The target was large ribosomal subunit protein uL29 from Candidatus Saccharibacteria.

Target sequence: MAEPKKTTKTSTPKSEKPAASVTEQLAAKRQDLFESRRSHRAGELVNPRILRTTRKEIARLMTAKRAAELAGKEGN

Starting nanobody, numbered sequentially along the chain: QVQLVESGGGLVQAEGSLRLSCLVSGDSFSIYSSGWYRQAPGKQREFVARIYSNGNTAYADSVRGRFTISKDNSKKTLYLQMGSLQPEDTAVYYCRLYASSSYWGQGTQVTVSS

Co-folded model of the target and the binder:
């Protein structure tokens, strides 16, 4: 038995808490993009591909956020 | 909440090396960018290096090639390897976490003697 703590209600079982929410991850990536753009204009970036990579990650997170909003019920 | 604690500063001879560490307490270190700043006596605080959540890096021109930023997400620790140190690198070094608001450490003194 080890688990889990069946500590409380079983009605919201397994995984009620993700490590970082999609909203938090999105905010972090938007901050990364902002700082990357500043670093790029200042000539400080070692690898400019971070700009494209970060935009792709933001797009994926926005898709995940939309999917969670459509599911609605988990947000409660 | 989030606390940052720098360590590794001290007195070192010119051309020497030091490694700074910044231990971050709190969740979510891995998803945020982090970085180092420094402030020399009589000067404004200046950017030194940043590492992004995906591992890419940025450096101030004055330290490029001599300093290397890195991190270990499992230990929630940010590092700055400083090589070829010169007296002009003397400053208090601060780590920064770029979360929803910025968090700063209290600083560690690095003094490079000639």
């Amino acid at each position: 038995m080890a688990e889990p703590k069946k500590t409380t209600k079983t009605s919201t079982p397994k995984s009620e808490k993700p490590a970082a929410s999609v909203t938090e991850q999105l905010a972090a990536k938007r901050q990364d993009l902002f700082e990357s753009r500043r670093s790029h204009r200042a000539g400080e970036l070692v690898n400019p591909r971070i700009l494209r990579t970060t935009r792709k990650e933001i797009a994926r997170l926005m898709t995940a956020k939309r999917a969670a909003e459509l599911a609605g019920k988990e947000g409660n | 909440q989030v606390q940052l604690v720098e360590s590794g500063g001290g007195l070192v001879q010119a051309e020497g090396s030091l490694r700074l560490s910044c231990l971050v307490s709190g969740d979510s270190f891995s998803i945020y960018s982090s970085g180092w700043y420094r402030q020399a006596p009589g000067k404004q605080r200046e950017f030194v290096a940043r590492i992004y959540s995906n591992g890419n890096t940025a450096y101030a021109d004055s330290v490029r090639g001599r300093f290397t930023i890195s991190k270990d997400n499992s230990k929630k620790t940010l590092y700055l390897q400083m090589g070829s140190l010169q007296p002009e690198d003397t400053a208090v070094y601060y780590c920064r976490l770029y979360a929803s608001s910025s968090y700063w450490g209290q600083g560690t003194q690095v003094t490079v003697s000639s």

Every structure and every effect on binding described here was predicted by computer, and none was measured.

The first trial was I31T/Y32P/Y59F. The binder's Ile31 and Tyr32 lay against target Glu24 and Ala28, with Tyr32 hydrogen bonded to Glu24, while Tyr59 rested on target Val46 and paired its backbone with Glu44. Computed binding went down, and the starting design remained the current lead. The variant could not be placed reliably on the target. Proline may have distorted CDR1, though its effect was not isolated.

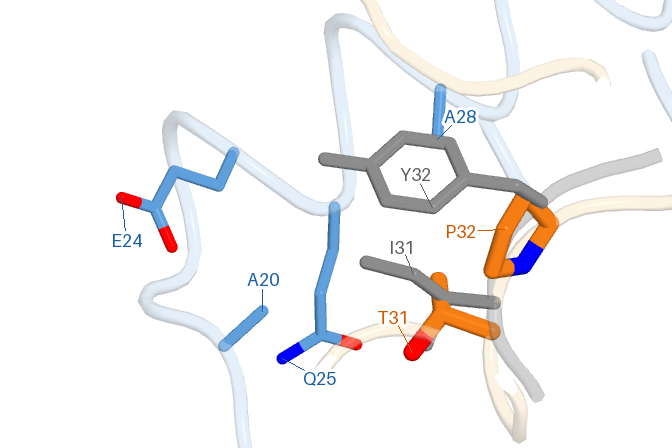
I31T and Y32P beside target Glu24 and Ala28, with old side chains in gray, new ones in orange and target residues in blue. Throughout, dashed lines are the polar contacts of just the one model drawn; the description keeps to bonds found in a majority of the models.

Y32I/R50G/S53Y replaced Tyr32 along with the binder's Arg50, which formed a salt bridge with target Glu35, and Ser53, which hydrogen bonded to target Lys29 and Asp32. The variant underperformed in silico. Its binding position was uncertain, plausibly because polar partners for several acidic target residues changed at once.

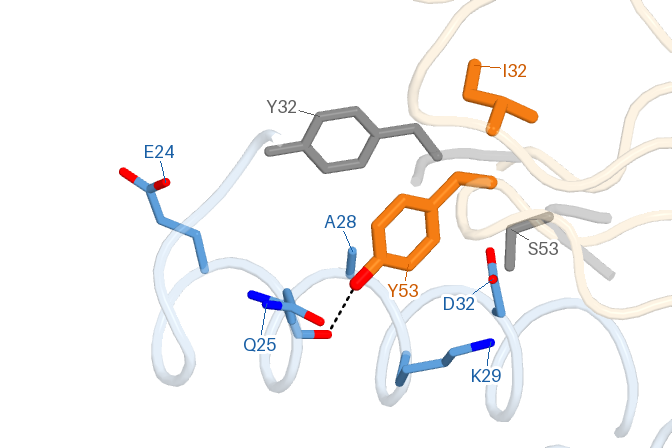
S53Y and Y32I near target Glu24, Lys29 and Asp32.

Y52I/Y98S changed two binder tyrosines that touched target Glu35. Tyr52 also lay against target Asp32, Ser36, Leu45 and Ile50 and hydrogen bonded to Ser39. The pair was expected to reduce affinity. No dependable complex emerged, and the smaller side chains probably could not cover the surface that the rings had spanned.

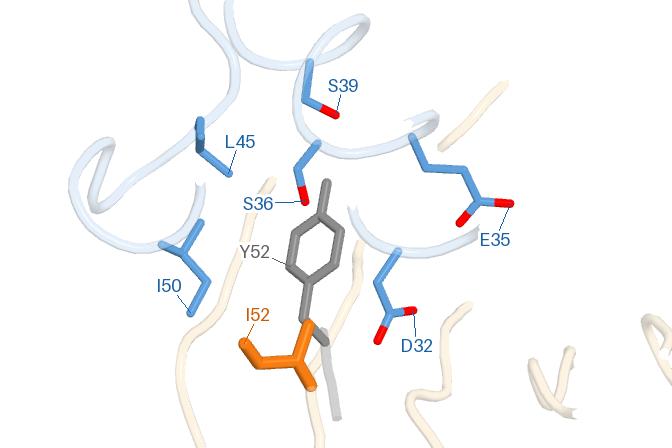
Y52I among target Asp32, Glu35, Ser39 and Ile50.

In N54D/A58Y, the replaced binder residues were Asn54, next to target Ile50, and Ala58, against target Glu44 and Leu45. Computed binding fell. The model gave no trustworthy arrangement, but tyrosine may have been too bulky for the space alanine occupied, and aspartate brought negative charge toward an already acidic site.

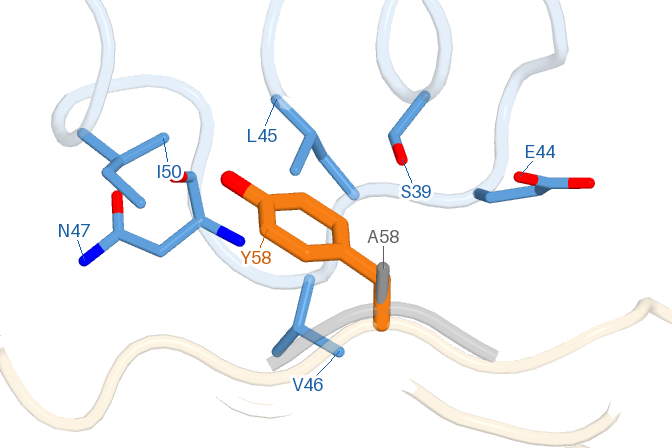
A58Y overlaid on the earlier design's pose, near target Glu44, Leu45 and Val46.

Y32F/R50P/Y59D returned to the binder residues that met target Glu24, Glu35 and Val46, respectively. This combination underperformed the current lead in silico, and its placement was unresolved. Proline at 50 could have both removed the salt bridge and disturbed the strand leading into the CDR2 loop.

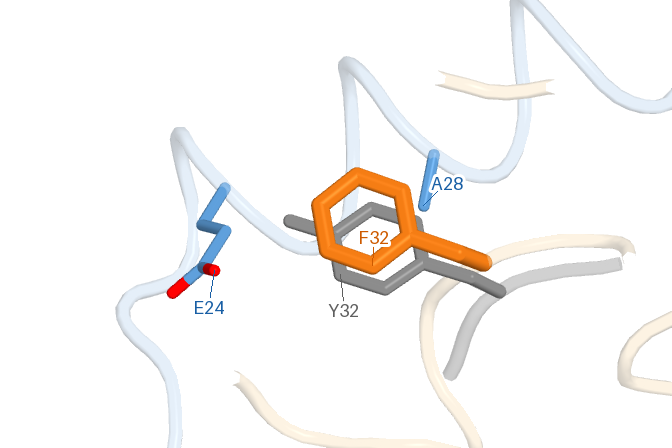
Y32F superimposed on the earlier design's pose, with target Glu24 and Ala28.

S28T/N56F altered the binder's Ser28, hydrogen bonded to target Glu24, and Asn56, which touched target Ile50. Computed binding went up sharply, and the variant became the current lead, carrying both replacements forward.

Phe56 spread across target Asn47, Arg49, Ile50 and Thr53, whereas Thr28 made no lasting contact. Elsewhere, the binder's Asn54 gained a hydrogen bond to target Glu57, and its Arg64 gained one to the backbone of target Glu44. Binder Tyr52 left target Ser39 and Leu45 and bonded to the backbone of Ser36. The likeliest source of the gain was the phenyl ring covering nonpolar surface around Ile50, although neither replacement was tried alone.

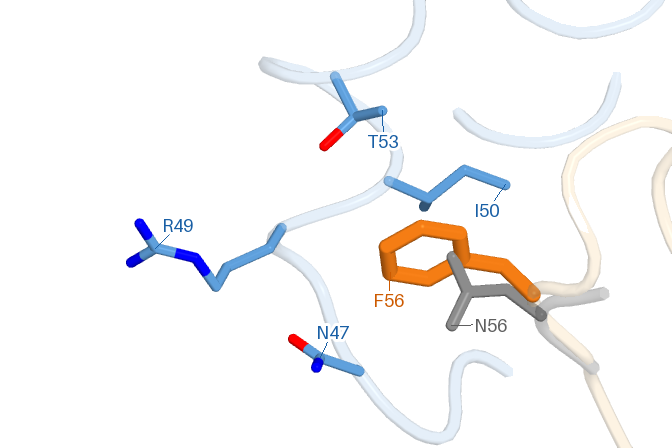
N56F with target Asn47, Arg49, Ile50 and Thr53.

Y32F/S33R/Y59F removed the hydroxyls from binder tyrosines lying on target Ala28 and Val46, and replaced Ser33, a hydrogen bond partner of target Asp32. Computed binding was essentially unchanged, so the current lead stayed. Both phenylalanines kept the old contacts, and Arg33 formed a salt bridge with target Asp32 while reaching Gln31 and Glu35. Binder Arg50 gained a salt bridge to target Glu44 but came close to the like charge of target Arg38, and binder Tyr98 lost contact with Glu35. The gains and losses may have cancelled.

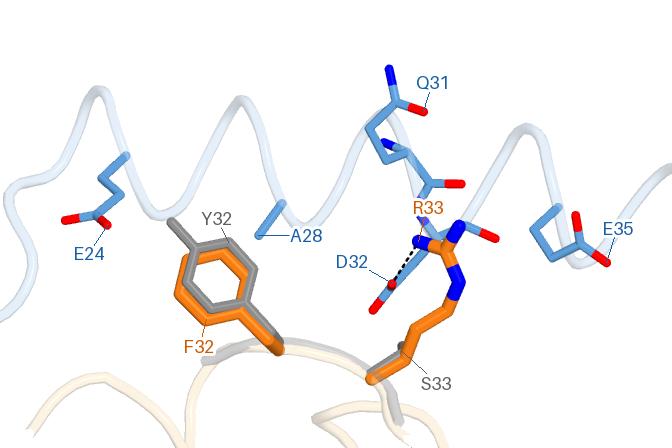
S33R and Y32F alongside target Ala28, Gln31, Asp32 and Glu35.

T28L/Y52W/F56D involved the binder's Thr28, which had no stable partner, and Tyr52 and Phe56, whose rings both touched target Ile50. The set was expected to reduce affinity greatly. No reliable binding mode was found. Aspartate would be a poor match for the nonpolar patch under Phe56, and tryptophan may not have fitted in place of tyrosine.

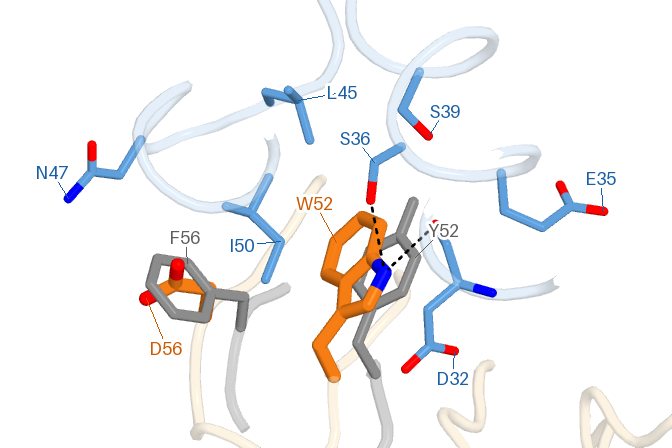
Y52W and F56D near target Glu35, Ser36, Asn47 and Ile50.

A99S/S100V/S102G changed three CDR3 residues, none of which consistently touched the target. The variant underperformed by a wide margin in silico. Ser99 and Val100 only grazed target Gln31, with Val100 also brushing Ala27, and Gly102 stayed out of contact. Meanwhile binder Tyr52 lost its packing against target Glu35, and binder Arg64 its bond to target Gly43. These modest shifts did not readily explain so large a drop.

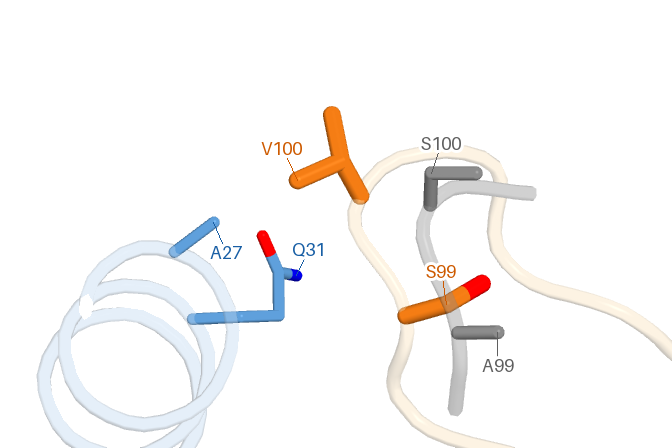
S100V and A99S with target Ala27 and Gln31.

S33L/T57I replaced the binder's Ser33, bonded to target Asp32, and Thr57, whose backbone paired with that of target Val46. Computed binding went down steeply, and the complex could not be modelled with confidence. Leucine would offer the charged Asp32 no hydrogen bond, although the isoleucine could also have been responsible.

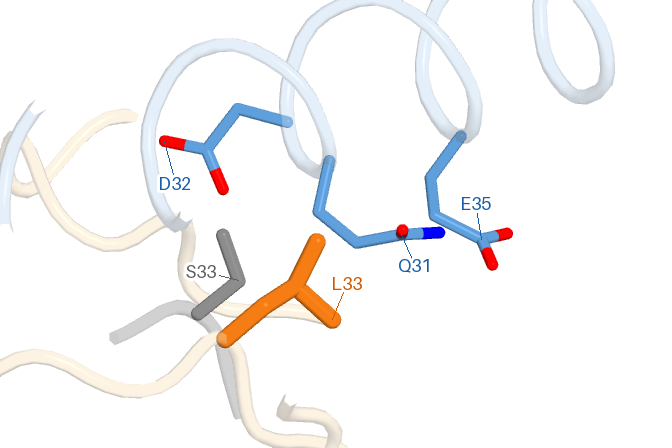
S33L beside target Gln31, Asp32 and Glu35.

Y52N/S53D changed adjacent CDR2 residues: Tyr52, lying across target Asp32, Glu35, Ser36 and Ile50, and Ser53, bonded to target Lys29 and Asp32. A large reduction in affinity was expected. The new contacts could not be established, but losing the ring while placing a carboxylate next to Asp32 was a plausible cause.

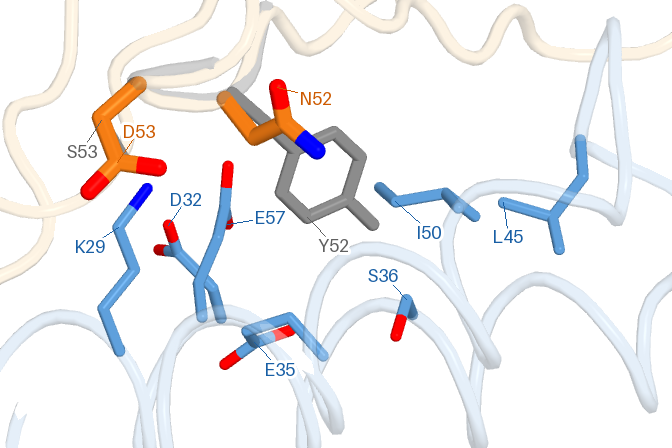
Y52N and S53D laid onto the earlier design's pose, near target Lys29, Asp32, Glu35 and Ile50.

Before I31Y/N54V, the binder's Ile31 rested on target Glu24 and its Asn54 hydrogen bonded to target Glu57. The variant underperformed in silico. Tyr31 lay against target Gln25 and bonded to its backbone, while Val54 made only glancing contact with target Ile50. Binder Ser53 also lost its bond to target Asp32, and Tyr52 its packing on Glu35. The new CDR1 contact apparently did not make up for the losses in CDR2.

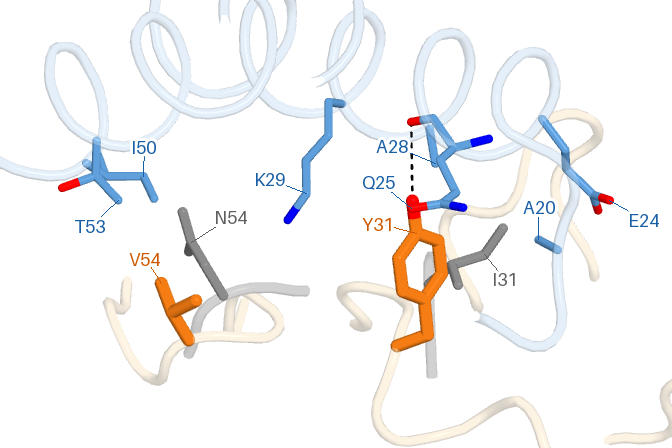
I31Y and N54V with target Glu24, Gln25 and Ile50.

Y52G/T57I acted on the binder's Tyr52, which spanned from target Asp32 to Ile50, and on Thr57, the backbone partner of target Val46. Computed binding dropped far below that of the current lead. The binder had no well-defined position, probably in part because glycine left the ring's space empty and made the loop more flexible.

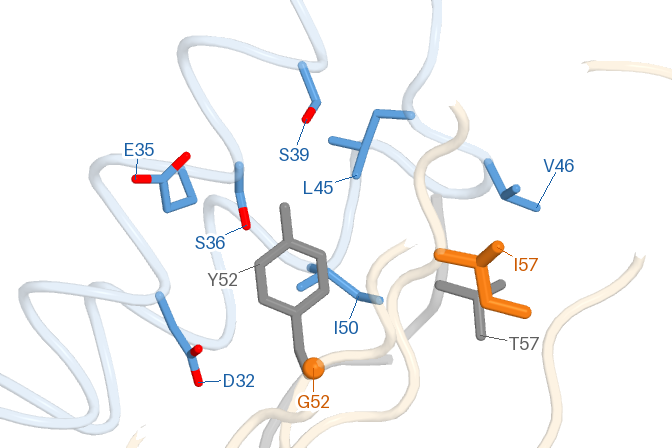
Y52G and T57I near target Glu35, Ser36, Val46 and Ile50.

S33R/Y59L/Y98K replaced the binder's Ser33, bonded to target Asp32, its Tyr59, against target Val46, and its Tyr98, against target Glu35. The variant outperformed the current lead in silico and took its place, so all three replacements were carried forward.

Arg33 formed salt bridges with target Asp32 and Glu35 and hydrogen bonded to the backbone of Gln31. Leu59 preserved the contact with Val46 and the backbone bond to target Glu44, while Lys98 only skimmed Gln31. Binder Arg50 added a salt bridge to Glu44, and binder Tyr52 switched its hydrogen bond from target Ser36 back to Ser39. Since S33R had brought no net gain alongside Y32F/Y59F, its companions seemed to matter. One possibility was that removing the Tyr98 ring let Arg33 pair with Glu35.

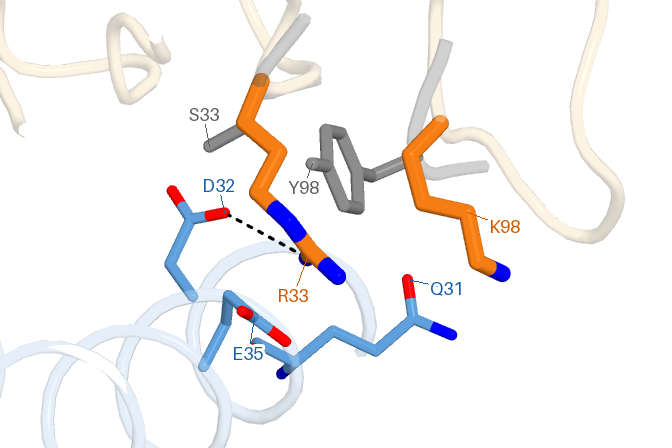
S33R and Y98K beside target Gln31, Asp32 and Glu35.

Y52E/N54R/F56D put charges in place of the binder's two rings beside target Ile50 and of Asn54, now hydrogen bonded to target Thr54 and Glu57. These replacements were expected to reduce affinity severely. No credible complex was obtained. Any attraction between Arg54 and Glu57 was probably outweighed by lost aromatic packing and by placing Glu52 near target Asp32 and Glu35.

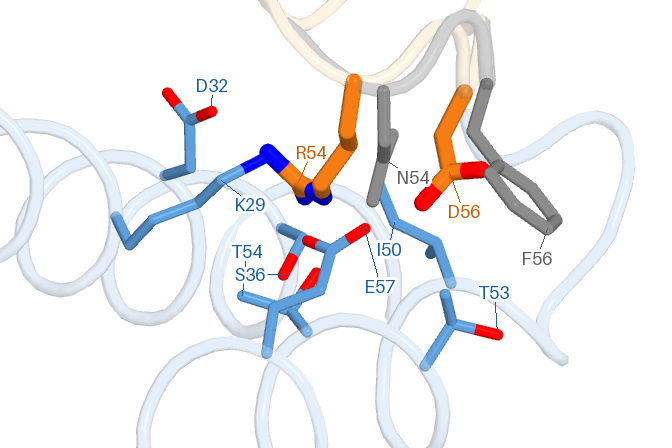
N54R and F56D overlaid on the earlier design's pose, with target Ile50, Thr53, Thr54 and Glu57.

S53R/T57I changed the binder's Ser53, hydrogen bonded to target Lys29 and Asp32, and Thr57, paired with target Val46. Computed binding went down by a large amount. Arg53 formed a salt bridge with Asp32 and reached target Ala28, and Ile57 kept the backbone bond while adding packing on Val46. However, the bond to Lys29 disappeared, binder Ile31 came away from target Glu24 and Gln25, and binder Tyr32 lost its bond to Glu24. The long arginine may have pushed CDR1 off the helix, though T57I had also appeared in other large declines.

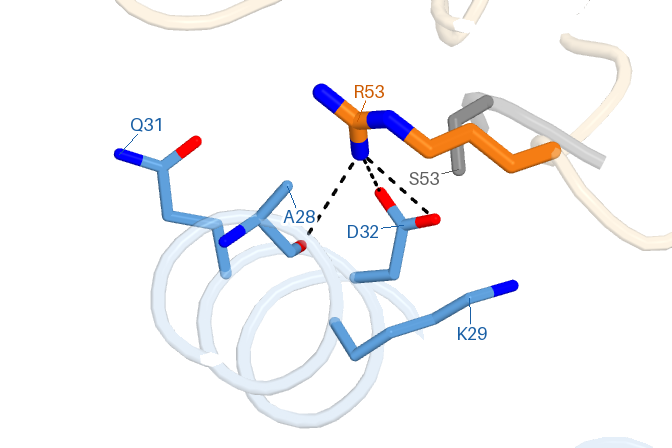
S53R among target Ala28, Lys29, Gln31 and Asp32.

F56L/T57M exchanged the binder's ring on target Asn47, Arg49, Ile50 and Thr53, together with the neighbouring backbone partner of target Val46. In silico, the variant underperformed badly and had no settled binding position. Leucine is nonpolar too, so the breadth and flatness of phenylalanine may have mattered, unless methionine at 57 caused the loss.

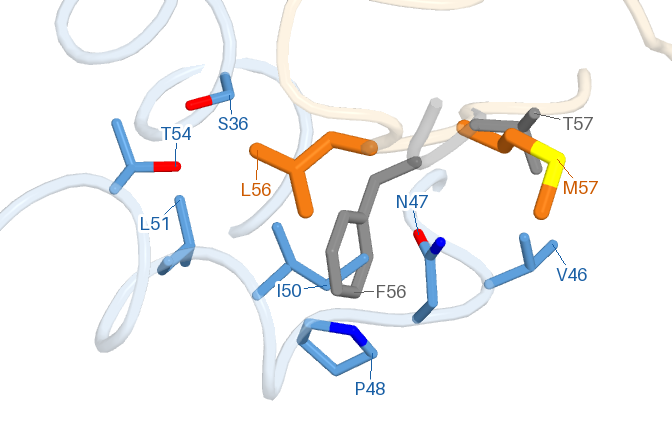
F56L and T57M near target Val46, Asn47 and Ile50.

Y52M/F56L/T57N replaced both binder rings touching target Ile50 with flexible side chains and again changed the residue paired with target Val46. Computed binding fell heavily. The modelled complex was too uncertain to assign contacts, but the result was consistent with a need for aromatic packing in CDR2.

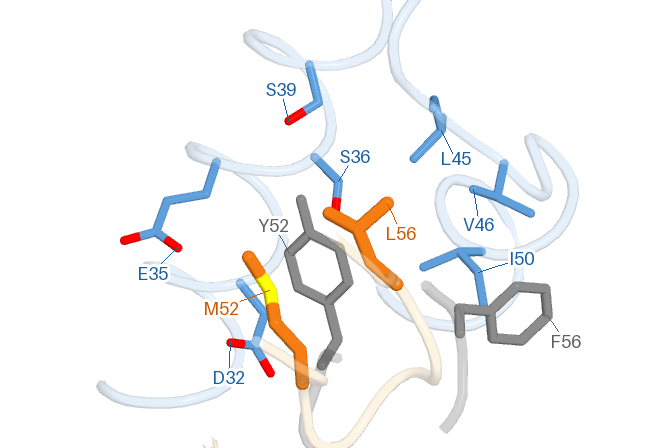
F56L and Y52M with target Glu35, Ser36, Leu45 and Ile50.

T28D/Y52H altered the binder's Thr28, in faint contact with target Ala20 and Glu24, and Tyr52, which lay along the target helix and bonded to Ser39. The pair was expected to reduce affinity substantially, and no secure placement was found. Histidine's smaller, more polar ring may have lacked the reach of tyrosine, and Asp28 may have been repelled by Glu24.

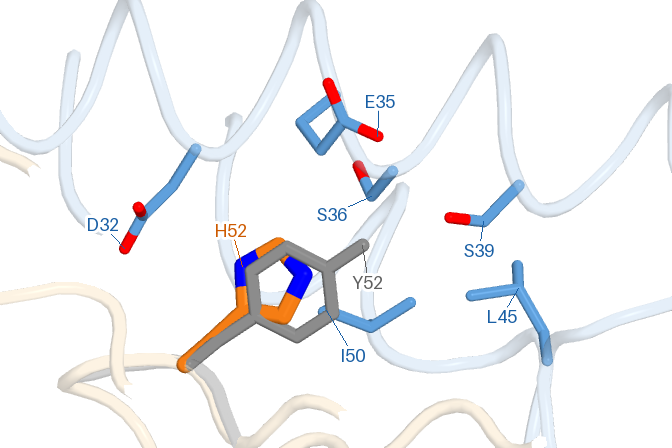
Y52H superimposed on the earlier design's pose, among target Asp32, Glu35, Ser39 and Ile50.

The best design overall came from the S33R/Y59L/Y98K trial and differed from the start by S28T/S33R/N56F/Y59L/Y98K. It far outperformed the starting nanobody in silico, and its interface was predicted with confidence.

Final sequence: QVQLVESGGGLVQAEGSLRLSCLVSGDTFSIYRSGWYRQAPGKQREFVARIYSNGFTALADSVRGRFTISKDNSKKTLYLQMGSLQPEDTAVYYCRLKASSSYWGQGTQVTVSS

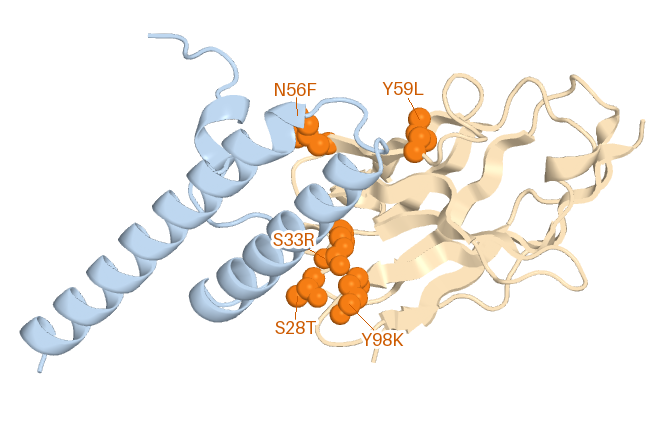
The whole final complex, with the target in pale blue, the binder in pale orange and the side chains that differ from the start as orange spheres.

Taken together, the predictions favored a binder built around two aromatic CDR2 residues: tyrosine at 52, spanning target Asp32, Glu35, Ser36 and Ile50, and phenylalanine at 56, covering target Asn47, Arg49, Ile50 and Thr53. Beside these rings, the best design had arginines at 33 and 50 to meet the target's acidic Asp32, Glu35 and Glu44. Small polar side chains suited binder positions 53 and 54, with serine bonding to target Lys29 and Asp32, and asparagine to target Thr54 and Glu57.

At one edge of the modelled interface, the binder's Ile31 and Tyr32 held the helix around target Glu24. At the other, binder residues 57 to 59 ran along target Glu44 to Val46, supported by framework Phe47 and Arg64. Threonine at 57 and alanine at 58 were retained there, while tyrosine, phenylalanine and leucine at 59 all made the same contacts.

The predictions disfavored every variant that replaced the binder's Arg50, Tyr52, Ser53, Asn54, Phe56 or Thr57, as well as every one that introduced an acidic residue or a proline. Because replacements always came in groups, these were patterns and did not establish the effect of any single change. A new salt bridge was not enough to ensure a gain: computed binding went up only when added contacts left the aromatic core and most of the surrounding hydrogen bonds in place.